# Nanobody mutations at an acylphosphatase interface

The target is acylphosphatase from Eubacteriales.

Target sequence: MKRYYIIVEGRVQGVGFRYFVQSIAAGYGLTGWVRNLENGMVDMEVQGEDALIHKFMTAVRKGNHFIRVEDYSMKPIALGVDSKFKIKY

Starting nanobody, numbered sequentially rather than by an antibody scheme: QVQLQESGGGLVQPGGSLRLSCAASGFTFSTYSMSWVRQAPGEGREWVSSINKRGDFSYYADSVKGRFTIARDNVKNTLYLLMDSLKSDDTAVYYCARNDIETGRDSWGQGTQVTVSS

Co-folded model of the target and the binder:
Amino acid sequence: MKRYYIIVEGRVQGVGFRYFVQSIAAGYGLTGWVRNLENGMVDMEVQGEDALIHKFMTAVRKGNHFIRVEDYSMKPIALGVDSKFKIKY
Amino acid sequence: QVQLQESGGGLVQPGGSLRLSCAASGFTFSTYSMSWVRQAPGEGREWVSSINKRGDFSYYADSVKGRFTIARDNVKNTLYLLMDSLKSDDTAVYYCARNDIETGRDSWGQGTQVTVSS
């Protein structure tokens, strides 16, 4: 069980990215949140089994037709308490 | 010490064009992605556009896509925003921001006023 703070840069706002992330996280049974930042980046906290978090991040970085991840950072943080993966406003 | 100085704002009529500049100093400009953010009176800040550190990928808010162009000159340490087909909704103070990918906290300039009025 691991938790990470992740910041993502690229074509990630106004393209359905937060819903894309939430869908993938739910599919792997991961918990946490995702949020748009005012600078055009997106940040998130993701918790679950470490192997599944890395699969999640691989899928997120791949993006889709509209989503392009240019760069990211990923930092381990203390475990938290979440029951689901939510979009934070 | 990080310094960002915006210029090129002014008063224009709808349909007009402006070119904003942001002179950067006090850091290695070519190693950071950069953004333009704007704030209209009585509103929160709105992300406008970003450009990666190399300048080969650019991103735009839907509200400005096709009308604005972000560019950078890593030799002159200058960020640009070329604004075409300006509308009254584009009236705002425009800020240049250095993005910090590790913290999500940007460094900001003082802003330049853009006013679009008939």
């Amino acid at each position: 069980m691991k938790r990470y703070y992740i910041i993502v840069e690229g074509r990630v706002q106004g393209v359905g990215f937060r819903y894309f992330v939430q869908s993938i996280a739910a599919g792997y049974g991961l918990t946490g949140w995702v949020r748009n930042l005012e600078n055009g980046m997106v940040d998130m906290e993701v918790q679950g089994e470490d192997a599944l978090i890395h699969k999640f991040m691989t899928a997120v970085r791949k993006g889709n037709h509209f989503i392009r991840v240019e760069d990211y950072s990923m930092k381990p943080i203390a475990l938290g308490v979440d029951s689901k993966f939510k979009i934070k406003y | 010490q990080v310094q960002l100085q915006e210029s090129g704002g002014g008063l224009v009529q709808p349909g007009g064009s402006l070119r904003l500049s942001c002179a950067a100093s006090g850091f290695t400009f070519s190693t950071y992605s950069m953004s333009w953010v704007r704030q209209a009176p009585g509103e929160g800040r709105e992300w406008v556009s970003s450009i990666n550190k190399r300048g080969d990928f650019s991103y735009y808010a839907d509200s400005v896509k096709g009308r604005f162009t972000i560019a950078r000159d890593n030799v002159k340490n200058t960020l640009y925003l070329l604004m075409d087909s300006l509308k009254s909704d584009d009236t705002a103070v425009y800020y240049c921001a250095r993005n910090d990918i590790e913290t999500g906290r940007d460094s900001w300039g003082q802003g330049t006023q853009v006013t679009v009025s008939s």

All structures and changes in binding described here are computational predictions, and none has been checked by experiment.

## CDR3 and CDR1 against the target's strands

Q: Round 1 makes E102R in the binder's CDR3, where E102 only grazes target I7 and S73. What does reversing the charge do?

A: Predicted stability is about the same, so the starting design remains the reference, the best design so far and the basis for the next round. R102 forms a salt bridge with target D71 and a hydrogen bond to the backbone of target Y72. The pose shifts, however, and binder W47, F57 and Y59 each lose some packing, which may offset the gains.

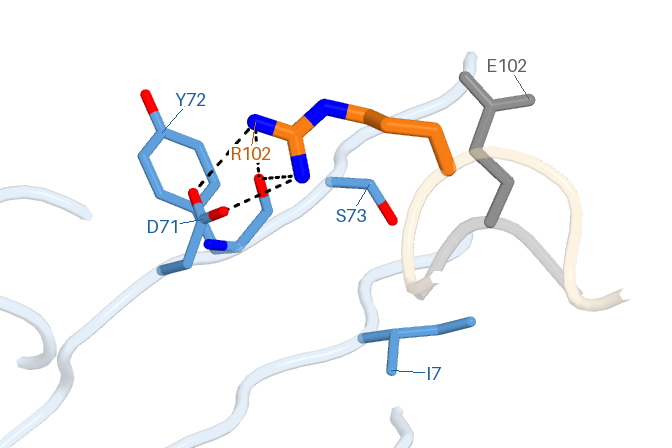
E102R near target I7, D71, Y72 and S73, with the old side chain gray, the new one orange and target residues blue. In every panel, a dashed line is a polar contact in that particular model; the text follows the consensus of the predictions, so the two can differ.

Q: In CDR1, S33 hydrogen-bonds to target E9. How does S33R fare in round 2?

A: It leaves predicted stability essentially unchanged and is not kept. R33 makes a salt bridge with target E9, lies against E9 and M41, and bonds to the N39 backbone. The cost of confining and desolvating a long, charged side chain may cancel these contacts.

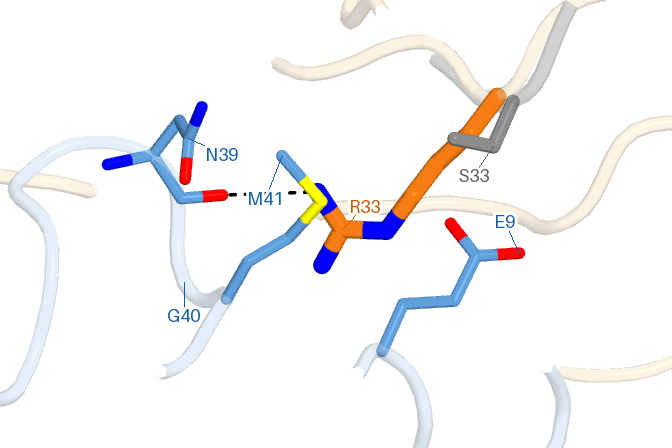
S33R beside target E9, N39, G40 and M41.

Q: Round 3 combines N99R+I101L+G104R in CDR3. N99 rests on target M41, and the G104 backbone bonds to target N39. I101 covers target I7, V8, E9 and Y72, with a backbone hydrogen bond to S73. What follows?

A: The combination is predicted to destabilize the complex and is dropped. No reliable pose emerges. Two arginines might crowd a loop lying close to the target, but no single mutation can be blamed.

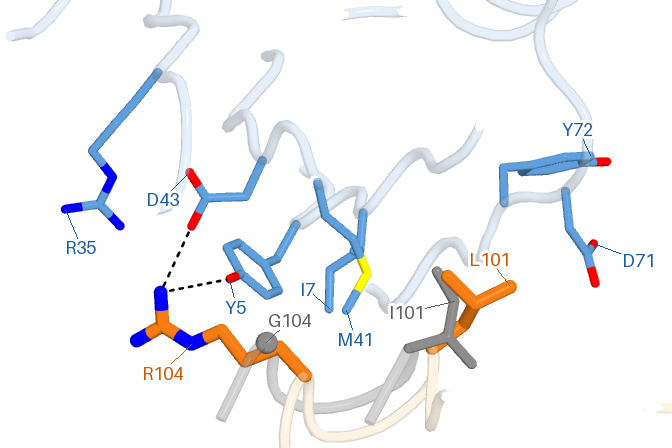
I101L and G104R with target residues including I7, M41, D71 and Y72.

## CDR2 and CDR3 across the binding face

Q: Round 4 makes N52L+Y59T+I101V. In CDR2, N52 touches and hydrogen-bonds to target E70, and Y59 lies on target G10 and R11. I101 sits over target I7 to E9 and Y72. What is the effect?

A: Modelled stability hardly moves, and the reference stays. The binder adopts a different pose: L52 meets target E9, M41, D71 and Y72, while T59 only brushes target S73. V101 rests on target D71 and Y72 and bonds through its backbone to target R61. The tie therefore says little about whether the original pose tolerates these mutations.

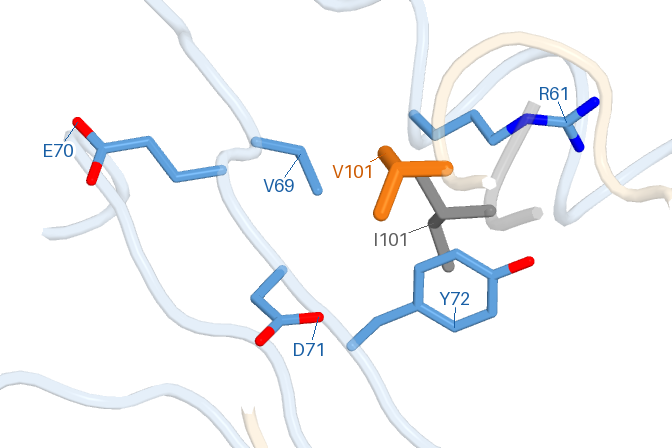
I101V near target R61, D71 and Y72, with the old binder superimposed on the new pose.

Q: CDR2's F57 leans on target R68 and E70, I101 spans target I7 to E9 and Y72, and CDR3's D106 touches and hydrogen-bonds to target N39. What does F57R+I101L+D106G do in round 5?

A: It is predicted to destabilize the complex greatly and is discarded. There is no dependable pose to inspect. Glycine cannot supply a side-chain bond to target N39, and leucine branches differently from isoleucine, so either could contribute.

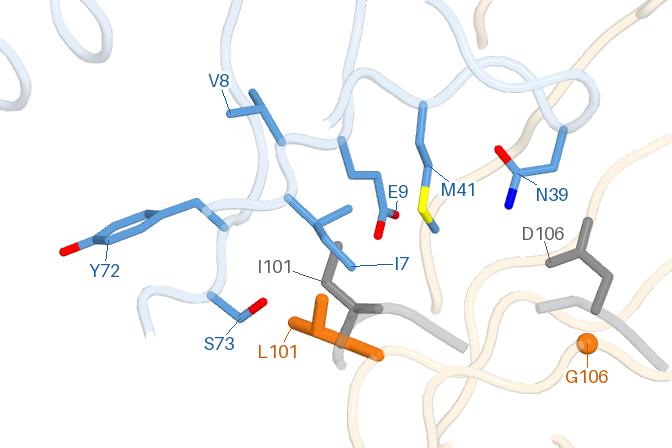
I101L and D106G overlaid on the reference pose, near target I7, E9, N39 and Y72.

Q: Round 6 tries F57N+Y59N+G104S. F57 contacts target R68 and E70, Y59 contacts target G10 and R11, and G104 offers its backbone to target N39. How do small polar residues compare?

A: A large destabilization is predicted, so the reference stands. The variant cannot be placed with confidence. Removing two aromatic rings plausibly costs packing surface, although the serine may also matter.

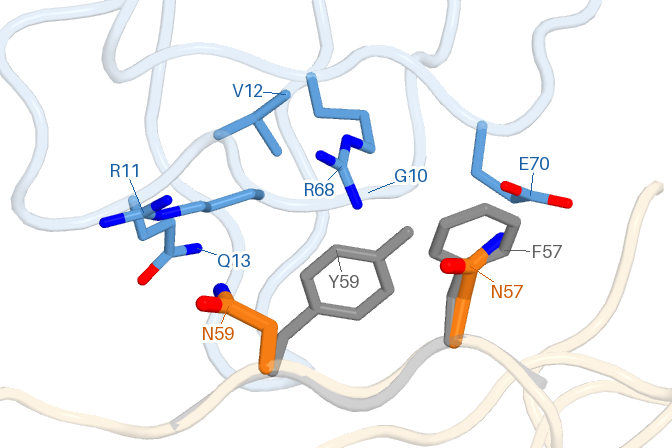
Y59N and F57N overlaid on the reference pose, near target G10, R11, R68 and E70.

Q: Round 7 makes F57R alone, replacing the ring that lies against target R68 and E70. Which way does it go?

A: It is predicted to stabilize the complex and becomes the reference. R57 still lies along target R68 and adds a salt bridge to E70, which seems to outweigh the nearby like charge. Binder N99 also gains packing and a hydrogen bond with target N39, so the benefit may not be entirely local. Round 5's loss probably involved its other mutations.

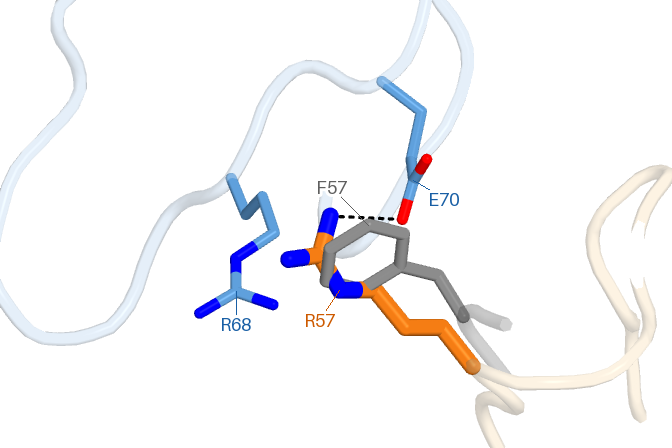
F57R beside target R68 and E70.

## CDR3 near target I7 and M41

Q: In this reference, G104 lightly touches target I7, L37 and M41. What happens with G104P in round 8?

A: Proline is predicted to destabilize the complex severely and is not kept. No trustworthy pose results. Proline restricts the backbone and lacks an amide hydrogen, so it may prevent a loop shape that glycine allows.

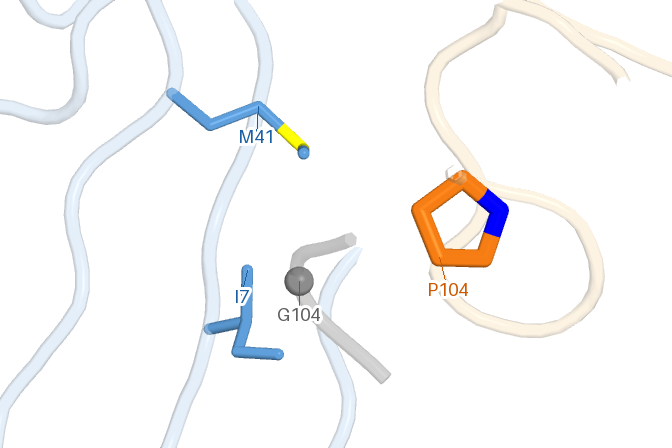
G104P overlaid on the reference pose, beside target I7 and M41.

Q: Round 9 introduces S58T+N99R+E102A. CDR2's S58 has no lasting target contact, N99 touches target M41 and bonds to N39, and E102 skims target I7, S73 and K75. What is the result?

A: The set is predicted to destabilize the complex and is left behind. T58 and A102 contribute little contact. R99 forms a salt bridge with target E9 and bonds to the N39 backbone, but binder S35 and S50 lose their bonds to that backbone. The arginine may disrupt a better arrangement than it creates, though it is not tested alone.

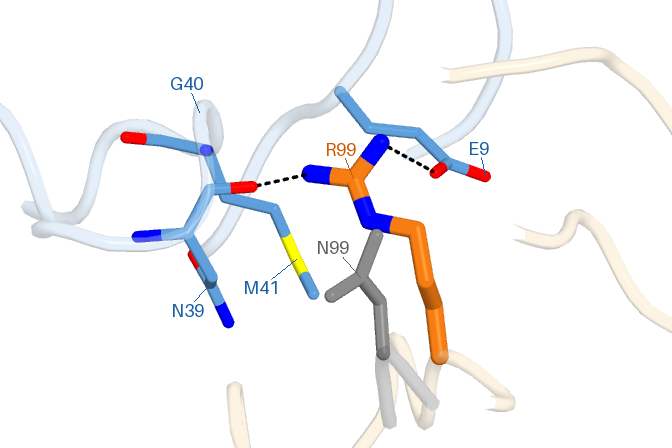
N99R among target E9, N39, G40 and M41.

Q: CDR2's K53 forms a salt bridge with target D71, N99 engages target N39 and M41, and I101 covers target I7 to E9 and Y72. How does K53R+N99R+I101L do in round 10?

A: The prediction is a strong destabilization, and the reference holds. R53 preserves the salt bridge, but R99 lacks the hydrogen bond to target N39. L101 trades target V8 and E9 for M41 and D71. Both changes may contribute, and the leucine suggests that shape matters even between isomers.

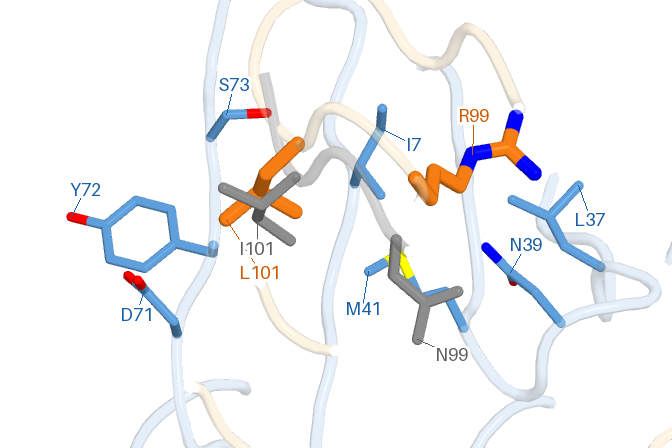
I101L and N99R with target I7, N39, M41, D71 and Y72.

## Around target E70 and N39

Q: Round 11 makes R57S, where R57 lies along target R68 and pairs with E70. What does a short, neutral side chain do?

A: It is predicted to destabilize the complex sharply, so R57 stays. The pose is uncertain, but serine is probably too short to provide either the packing of phenylalanine and arginine or a substitute for the salt bridge.

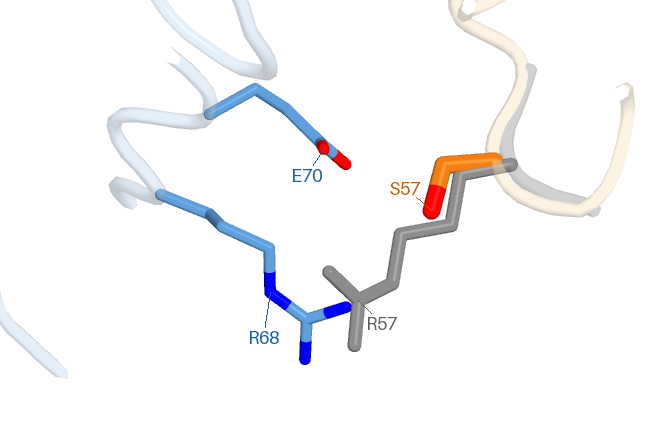
R57S overlaid on the reference pose, beside target R68 and E70.

Q: Round 12 tests R57F+N99R+E102D. R57 contacts target R68 and E70, N99 contacts target N39 and M41, and E102 just reaches target I7, S73 and K75. How does the variant compare?

A: It is predicted to destabilize the complex greatly and is set aside, with no reliable pose. Every variant containing N99R has lost ground, which casts suspicion on that mutation without isolating it.

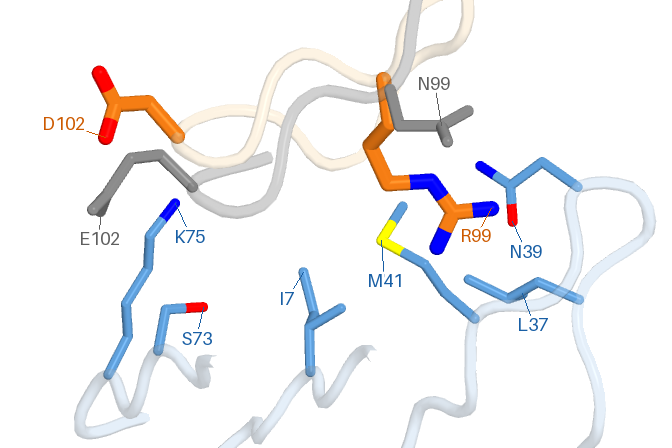
N99R and E102D overlaid on the reference pose, near target I7, N39, M41 and S73.

Q: Y59 now lies against target G10, R11 and E70 and hydrogen-bonds to E70. What comes of Y59Q in round 13?

A: This one mutation is predicted to destabilize the complex heavily, and Y59 is retained. No convincing pose is found. Glutamine can form hydrogen bonds, but it probably cannot reproduce tyrosine's flat surface and reach.

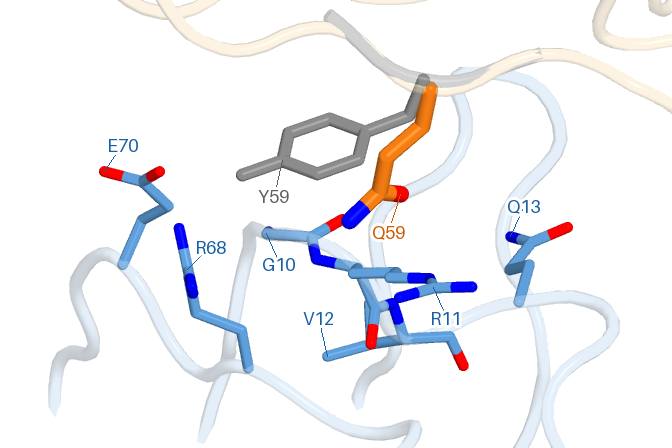
Y59Q overlaid on the reference pose, near target G10, R11 and E70.

Q: Round 14 makes Y59Q+I101N+T103M. Y59 meets target G10, R11 and E70, I101 meets target I7 to E9 and Y72, and CDR3's T103 grazes target Y5 and I7. What is expected?

A: A large destabilization is computed, and nothing carries forward. The pose is unresolved. Asparagine seems poorly suited to a largely nonpolar patch, but Y59Q alone could explain a loss this large.

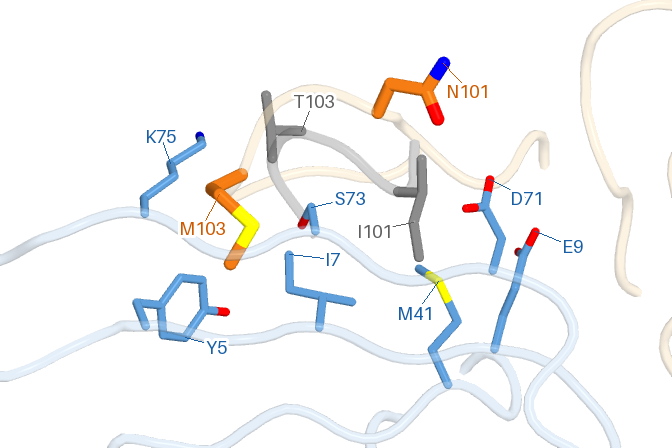
I101N and T103M overlaid on the reference pose, near target Y5, I7, E9 and S73.

Q: In the reference, N52 makes only slight contact with target E70. Round 15 puts a positive charge there with N52K. What happens?

A: Lysine is predicted to destabilize the complex strongly and is rejected. Without a credible pose, contacts cannot explain the loss. A nearby opposite charge evidently does not guarantee a gain.

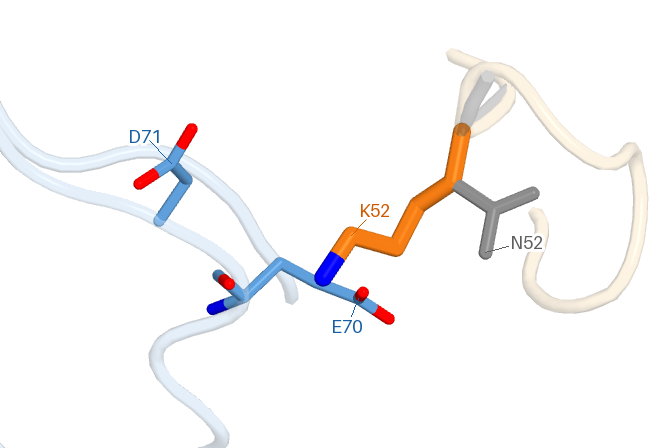
N52K overlaid on the reference pose, beside target E70 and D71.

Q: CDR2's S50 hydrogen-bonds to the backbone of target N39. How does S50G fare in round 16?

A: It is predicted to destabilize the complex by a wide margin, so S50 stays. G50 makes no consistent target contact, and binder N99 also loses its hydrogen bond to target N39. The serine hydroxyl may help organize the surrounding polar network.

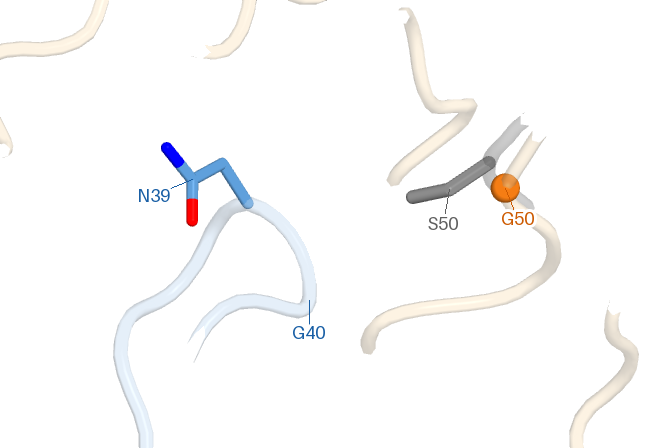
S50G beside target N39 and G40.

Q: Round 17 combines R57F+E102R+D106S. R57 contacts target R68 and pairs with E70, E102 brushes target I7, S73 and K75, and D106 touches and bonds to target N39. What is the net effect?

A: The combination is predicted to stabilize the complex greatly and becomes the reference. F57 rests on target R68, and R102 only grazes target I7 and S73. S106 keeps a hydrogen bond to target N39, while binder G104 regains its backbone bond there and binder N99 loses its own bond.

E102R alone was neutral and arginine earlier beat phenylalanine at 57, which points to D106S or a joint effect, though neither is isolated. Removing negative charge may suit a surface bearing target E9, E38, E70 and D71. The contacts alone do not explain the size of the gain.

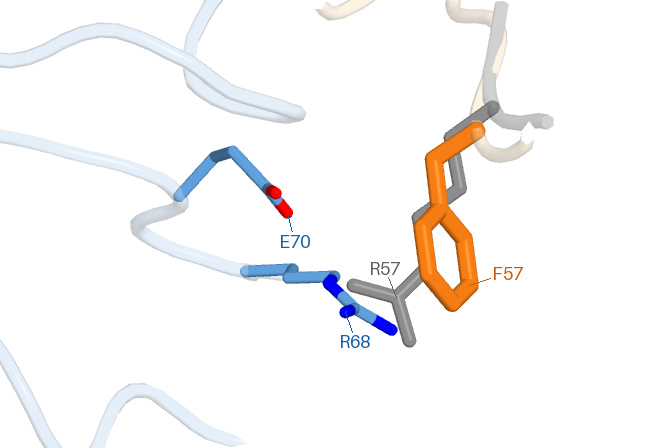
R57F beside target R68 and E70.

Q: Round 18 makes R102M+T103Y+G104V in CDR3. R102 skims target I7 and S73, T103 skims target Y5 and I7, and the G104 backbone bonds to target N39. What do more hydrophobic residues do?

A: They are predicted to destabilize the complex severely and are not adopted. No pose is well defined. Every replacement of G104 has accompanied a loss, so valine may distort the loop, although the other mutations could share responsibility.

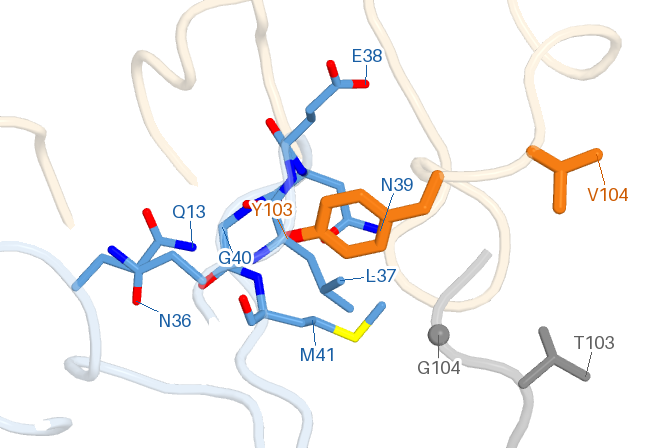
T103Y and G104V overlaid on the reference pose, near target L37, E38, N39 and M41.

## The whole interface

The best design comes from round 17. It differs from the start by E102R+D106S and is predicted to form a far more stable complex.

Final sequence: QVQLQESGGGLVQPGGSLRLSCAASGFTFSTYSMSWVRQAPGEGREWVSSINKRGDFSYYADSVKGRFTIARDNVKNTLYLLMDSLKSDDTAVYYCARNDIRTGRSSWGQGTQVTVSS

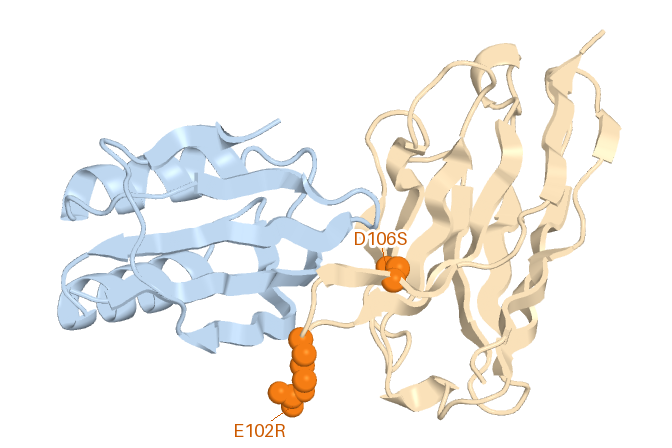
The final complex, with the target pale blue, the binder pale orange and the side chains changed by E102R+D106S as orange spheres.

The predictions favor small polar binder residues around target N39. S35, S106 and the G104 backbone hydrogen-bond to it, while N99 and framework W47 pack against it. Serine is also preferred to glycine at 50, although its bond is not among the final modelled contacts.

Along the target's strands, they favor the branched, nonpolar I101 over target I7 to E9 and Y72, and the aromatic Y59 over target G10 and R11. Binder position 57 suits a side chain large enough to pack against target R68, either phenylalanine or arginine. Binder S33 supplies a polar partner for target E9, and binder N52, R54 and Y59 do so for target E70.

The predictions disfavor serine at 57, glutamine at 59, lysine at 52 and proline at 104. Evidence from combined mutations also argues against N99R, I101L and other replacements of G104. A less acidic CDR3 appears favorable, but an added salt bridge offers little predicted benefit if it disturbs existing packing or the bonds around target N39.